Interviewer: The target is a lipoyl-binding domain-containing protein from the FCB group: MAFIVRSGERSFRISPRLVESTEHEDHYLVLMDDSEHRLSVTRITPTHLSILLGNKSYNVEVERSGSDYRVTTRGEVFTFRVADEFLQSSEEASASGEAVITAPMPGLVVKILVSEGDEVRAGQGLLVLEAMKMQNEIPAPGSGTVREVPVQEGNTVMTGDILVVID

The starting binder is an antibody Fv: VH: EVQLVESGGGLVQPGGSLRLSCAASGFTEDDYIGHWVRQAPGKGLEWVASIFTYNDETSYADSVKGRFTISADTSKNTAYLQMNSLRAEDTAVYYCARGSKETGNSNSFAYWGQGTLVTVSS VL: DIQMTQSPSSLSASVGDRVTITCRASQSISRALAWYQQKPGKAPKLLIYSGSSLASGVPSRFSGSRSGTDFTLTISSLQPEDFATYYCQQAYDYYLTFGQGTKVEIK

Predicted starting complex, target first:
């Protein structure tokens, strides 16, 4: 599983993998962007970690508030925001104020179920594509307000054509 | 390199017929939405016809309905426009065109051929 | 079908001028509007798609905007290579239509 970790304007893609776990320490192989790192973690208290990275030892205090982490080590304080990689993609769309629903396959738009300005819930039908002799209802991936419907009934669409934009 | 090349234009008498071809190269998709757009000398652009090769769904401008037939042979990467019962007002440069995945809209024409001239005159 | 009314039909401008061309749709077309540039003897070239998105390789002096059913193409500082005819096109309906064109000429 990969995470997106942000500190200020800097961003890191981090993929931790537990390699070995003992009673006293956990060994991780961590891929940070394109760099591989091996580290060992010992939990001293619920918020205090002892980390070995190569031949260096770090005493780390970690405080969590939601997706924000405040990390103190060697007398310095760092603030990180941590998100699952897939959640980060959704957050980027939300930060731009839209989620873009595209055609999953080539097809004919046979029915549009929503209008600009409508409120929708996750799973609510947005439109119907006819493909492979079957009608396929395209659902909303989440709740939001319909901002754009840049297609009309009777249009033919290719995979990736924009069907609906939701805020 | 992506390319569309029209051919088959020429001089034809009113009431005659002509078949245009649009040869495609460099496209990786087996299916597409192909379009014909024409431009009479000194005039604007006019959409003529479209074909959705996935199921052969077609659309035509009212000005050509019943006289023109769009088709495609995906095994040859070629689309065709069969023009029958030609009239003087059909005189134009004929372009084939396609959208691209980049634009997210198959009706926004990112790719155009260079055009082939059809002249309908007695 | 959806009528696209483009204005002006022609304009004269000098290099460095800001040029604005307007296209009005007869009904809502969402953001599904494209702008094309065409030079004599050449095929049209896509400039703007989805109302305001710049096509690949198009200079940043070109921009598109939308207010309801009114769409605007702006050239912020006209260059010698920008003297051409410009067309809008709705990409919303299966029955596609173009504006009648705007010729941009040297003053």

With each chain numbered sequentially, where do they meet?

Designer: The heavy chain covers target P106, G107, M132 and the stretch from T156 to I162. The light chain meets target P150 to Q152 and N155, and forms salt bridges with E116 and E148. Every structure and binding outcome here is computed rather than measured.

Interviewer: Heavy-chain F52 rests against target P106, G107, T156 and M158, while light-chain D93 grazes Q152 and N155. Does the F52S, D93S mutant weaken or strengthen association?

Designer: It is predicted to strengthen it, and becomes the running best. S52 keeps only target T156, to which heavy-chain N55 gains a hydrogen bond. Less bulk may let the loop settle, though either substitution could be responsible.

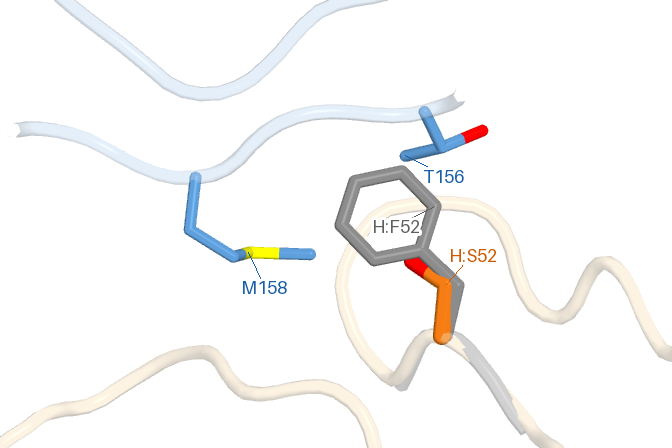
Heavy-chain F52S near target T156 and M158, with the old side chain gray, the new one orange and target residues blue. In every panel, a dashed line is a polar contact in that particular model; the text follows the consensus of the predictions, so the two can differ.

Interviewer: Heavy-chain E57 skims target T156; heavy-chain N107 and light-chain G51 make no lasting contact. Is binding impaired by E57I, N107R and G51A together?

Designer: Not at all; predicted binding is enhanced, and all three carry forward. I57 lies against target L108, R107 hydrogen-bonds to the T156 backbone, and A51 stays out of contact. The hydrophobic pairing and arginine's reach plausibly help, but their contributions aren't separated.

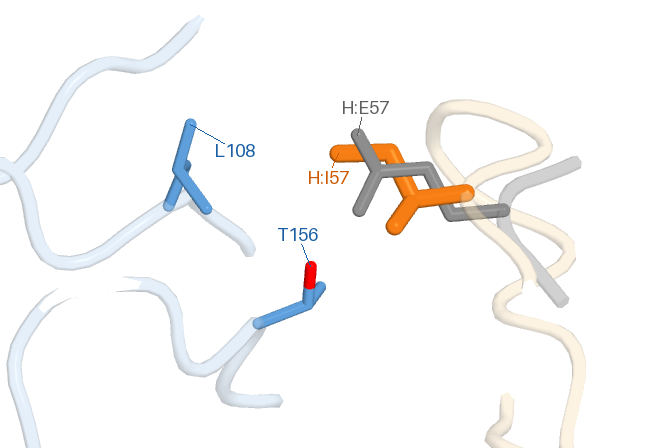
Heavy-chain E57I with target L108 and T156.

Interviewer: Besides that R107 bond, heavy-chain G104 pairs backbone to backbone with target I162, and heavy-chain Y32 brushes M158. How does combining Y32W, G104H and R107T change affinity?

Designer: It probably lowers it, going by the prediction, so the running best stands. W32 still brushes target M158, and H104 adds packing against I162 and a bond to the G160 backbone. T107 loses the bond to target T156, which may outweigh those gains.

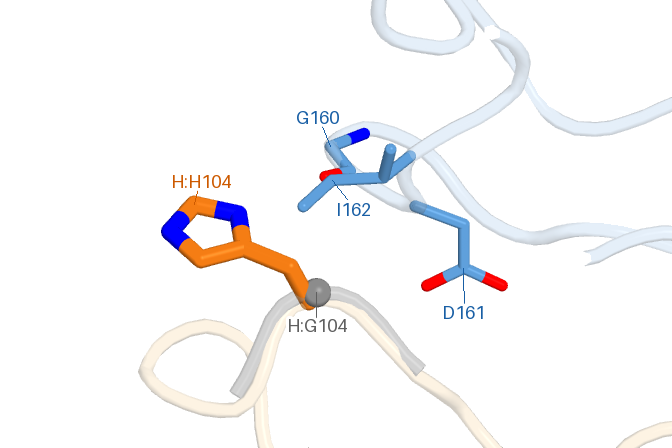
Heavy-chain G104H with target G160, D161 and I162.

Interviewer: Heavy-chain S106 hydrogen-bonds to target D161 through both backbone and side chain. Does S106G compromise binding relative to the running best?

Designer: Yes, severely in the model, so serine stays. Only the backbone bond survives. The hydroxyl's bond to the carboxylate seems important, and glycine may also loosen the loop.

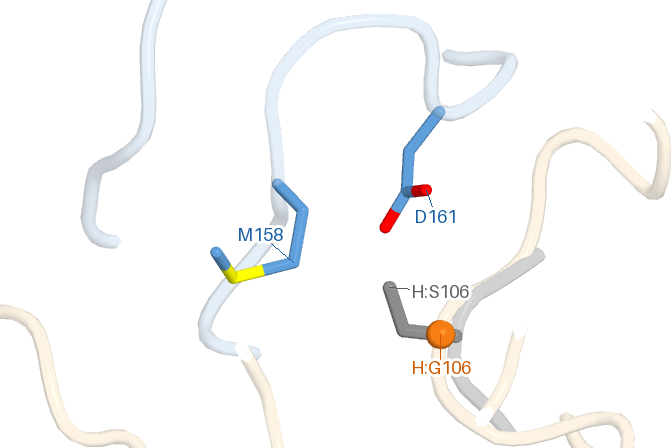
Heavy-chain S106G with target M158 and D161.

Interviewer: Heavy-chain S52 sits against target T156. Could S52Y boost binding?

Designer: No, predicted binding falls sharply, and S52 remains. No reliable bound arrangement emerges, so there are no contacts to read. Crowding by the ring would fit the earlier improvement when phenylalanine was replaced.

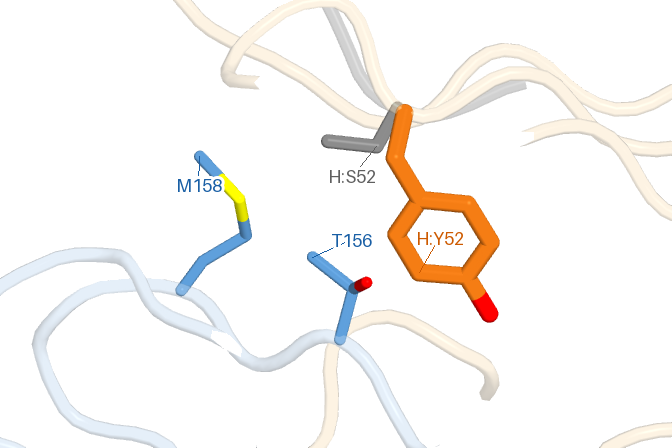
Heavy-chain S52Y with target T156 and M158.

Interviewer: Heavy-chain Y54 covers target P106 and G107 and bonds to the M132 backbone. Light-chain Y92 lies along target P150, V151 and Q152. Does Y54L with Y92R weaken or strengthen association?

Designer: It is predicted to weaken it greatly, and both are dropped. The binder's placement becomes uncertain. Losing two broad aromatic surfaces is a likely cause, though neither substitution can be blamed individually.

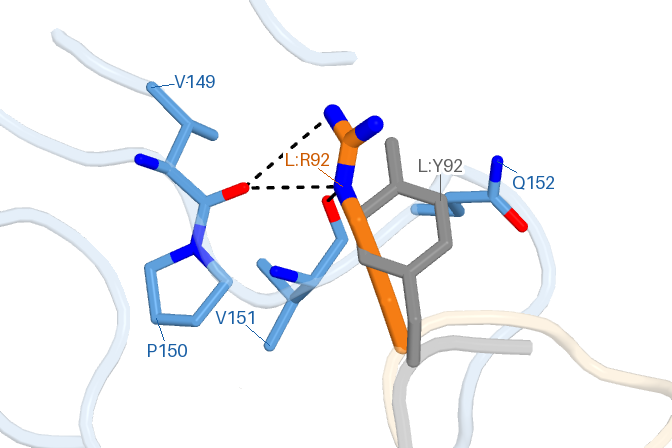
Light-chain Y92R with target V149, P150, V151 and Q152.

Interviewer: Heavy-chain D31 only just reaches target M158. Is binding impaired by D31I?

Designer: Yes, modelled binding is impaired, so it isn't kept. I31 nestles against target P106 and M158, and light-chain R31 gains a backbone bond to E148, but heavy-chain I57 leaves L108. That loss may cost more than the new contacts return.

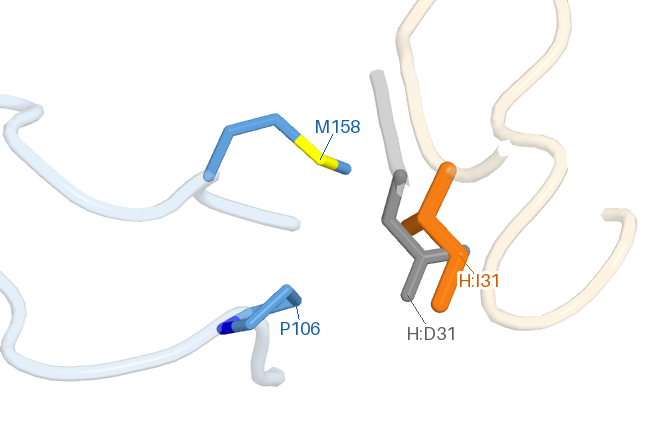
Heavy-chain D31I with target P106 and M158.

Interviewer: Light-chain S30 touches target P150 and bonds to the V149 backbone. Heavy-chain Y54 holds target P106, G107 and M132, while heavy-chain E102 has no stable partner. How do S30H, Y54E and E102D together change affinity?

Designer: They are expected to lower it greatly, and none is retained. H30 adds packing against target E148 and V149, and D102 remains unengaged. E54 keeps just a glancing contact with target M132, and light-chain R66 loses its salt bridge to E116. Despite gains elsewhere, a carboxylate probably suits the proline-glycine surface poorly.

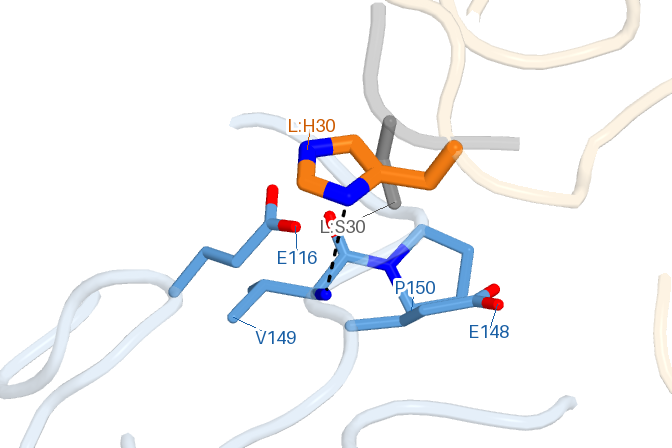
Light-chain S30H with target E116, E148, V149 and P150.

Interviewer: Light-chain Y94 loosely skirts target Q152 through N155. Does Y94N compromise binding?

Designer: No, it's a predicted improvement and joins the running best. N94 hydrogen-bonds to target N155 and the G154 backbone, although light-chain S93 loses a bond to Q152. A compact amide apparently fits this polar stretch better than a large ring.

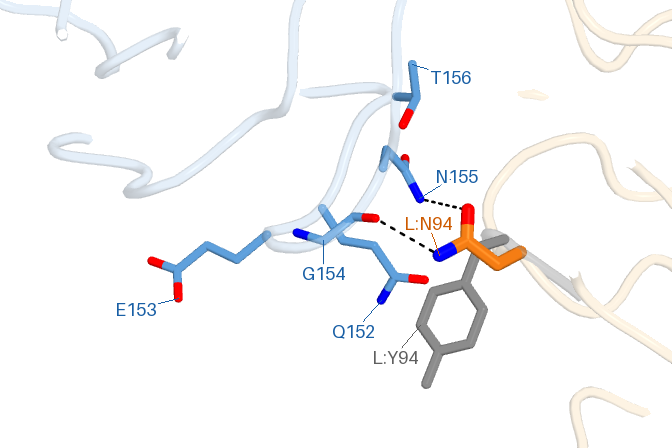
Light-chain Y94N with target Q152 through T156.

Interviewer: Heavy-chain N105 has marginal contact with target D161. Could N105R boost binding?

Designer: No, computed binding is reduced, so asparagine stays. R105 forms a salt bridge with target E148 and touches P150 and I162, while light-chain Y92 loses a backbone bond to N155. The contacts don't clearly explain the decline; perhaps R105 competes with light-chain R31 for target E148.

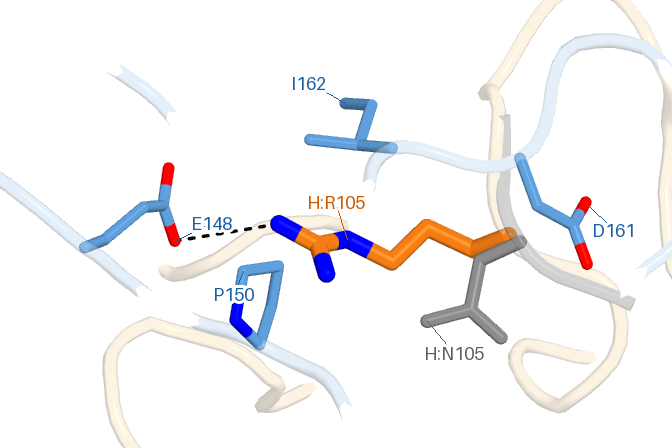
Heavy-chain N105R with target E148, P150, D161 and I162.

Interviewer: Heavy-chain D31 grazes target M158, while heavy-chain G34, S108 and F109 have no persistent target contact. Does the D31Y, G34M, S108T, F109L mutant weaken or strengthen association?

Designer: It strengthens it in the prediction, and all four carry forward. Y31 lies against target P106 and M158, the other three remain out of contact, and light-chain Y92 loses its backbone bond to N155. Isoleucine at heavy-chain 31 reaches the same residues without benefit, so either the ring fits better or the other substitutions help shape the loops.

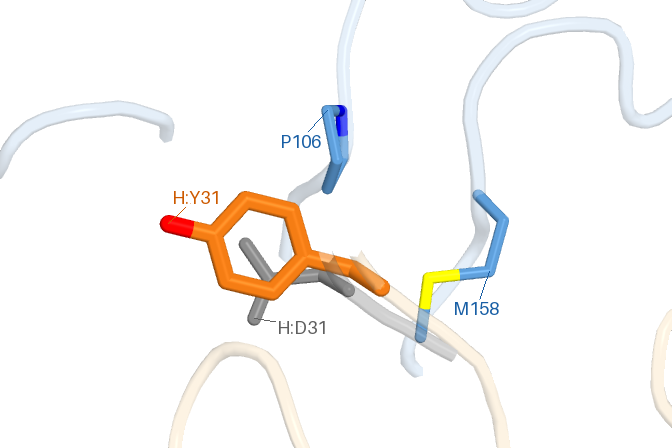
Heavy-chain D31Y with target P106 and M158.

Interviewer: Heavy-chain K101 lightly touches target T159. Is binding impaired by K101N?

Designer: No, predicted binding is roughly preserved, and the running best keeps lysine. N101 is equally peripheral, which may explain the tolerance. Hydrogen bonds gained from light-chain S30 and Y92 to target E148 and N155 bring no clear benefit.

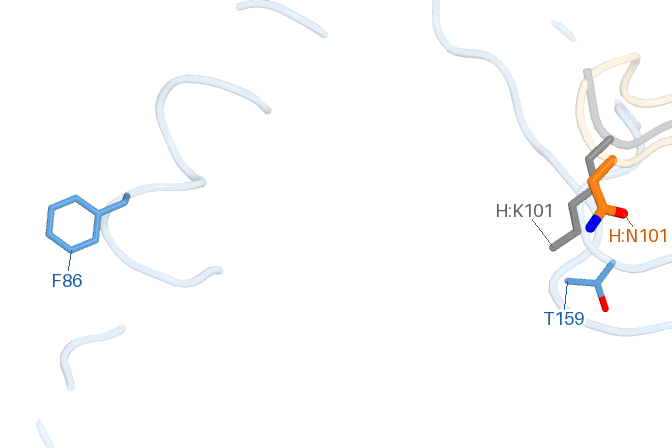
Heavy-chain K101N with target F86 and T159.

Interviewer: Heavy-chain Y32 brushes target M158, and light-chain S93 skims Q152 and N155. How does Y32M with S93D change affinity?

Designer: It likely lowers it, according to the model, so neither is kept. Both faint contacts persist, but light-chain Y92 slips off target V151. Restoring the charge beside Y92 may disturb it, though Y32M could also contribute.

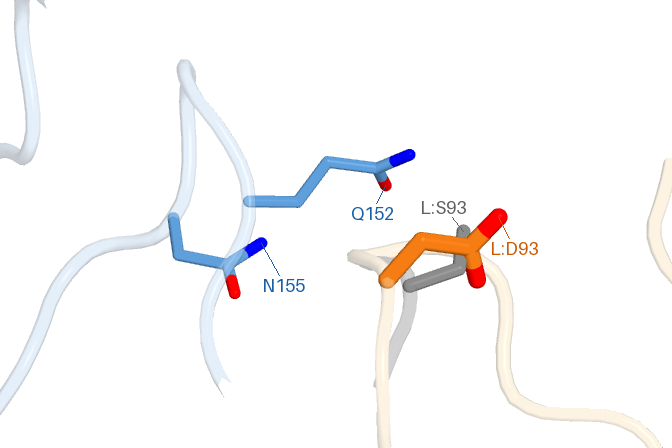
Light-chain S93D with target Q152 and N155.

Interviewer: With heavy-chain Y32 at the edge of target M158 and heavy-chain S52 against T156, does Y32I with S52Q compromise binding?

Designer: Yes, the predicted loss is large, and both are set aside. I32 still grazes target M158, while Q52 bonds to the G107 and V157 backbones and touches T156 and M158. However, heavy-chain Y31, Y54 and N55 lose their respective contacts with target P106, G107 and T156. Again, a larger residue at 52 seems to displace its neighbours.

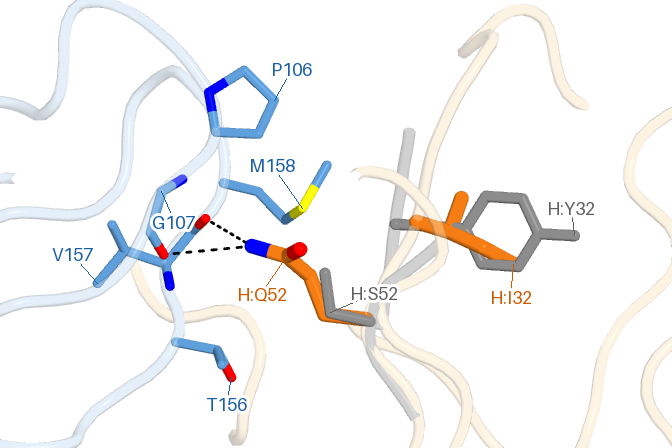
Heavy-chain S52Q and Y32I with target P106, G107, T156, V157 and M158.

Interviewer: Which design is best overall?

Designer: The one carrying heavy-chain D31Y, G34M, F52S, E57I, N107R, S108T and F109L, with light-chain G51A, D93S and Y94N. It is predicted to bind far better than the start, with a confidently modelled interface: VH: EVQLVESGGGLVQPGGSLRLSCAASGFTEDYYIMHWVRQAPGKGLEWVASISTYNDITSYADSVKGRFTISADTSKNTAYLQMNSLRAEDTAVYYCARGSKETGNSRTLAYWGQGTLVTVSS VL: DIQMTQSPSSLSASVGDRVTITCRASQSISRALAWYQQKPGKAPKLLIYSASSLASGVPSRFSGSRSGTDFTLTISSLQPEDFATYYCQQAYSNYLTFGQGTKVEIK

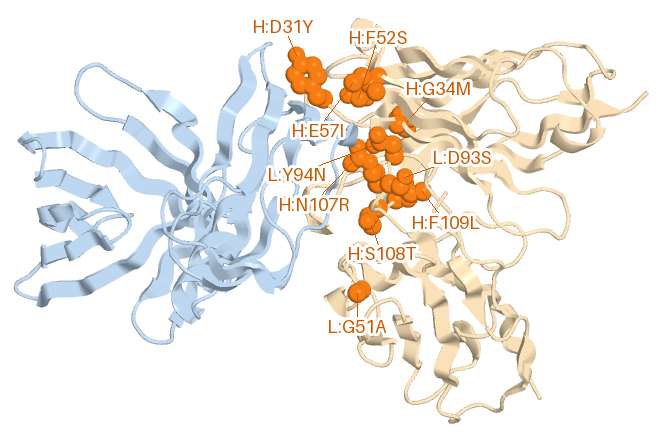
The whole final complex, with the target pale blue, the binder pale orange and side chains that differ from the start as orange spheres.

Interviewer: What does this target want from a binder?

Designer: The predictions most clearly favor compact polar side chains at three places: heavy-chain S106 bonding to target D161, heavy-chain S52 beside T156, and light-chain N94 bonding to G154 and N155.

From combined substitutions, they also lean toward aromatics at heavy-chain 31 and 54 around target P106, and at light-chain 92 along P150 to Q152. Similar evidence supports a hydrophobic heavy-chain 57 against target L108, arginine at heavy-chain 107 reaching the T156 backbone, and an uncharged light-chain 93.

On the heavy chain, they disfavor bulk at 52, glycine at 106, isoleucine at 31 and arginine at 105. Extra contacts are no sure gain when they displace existing ones.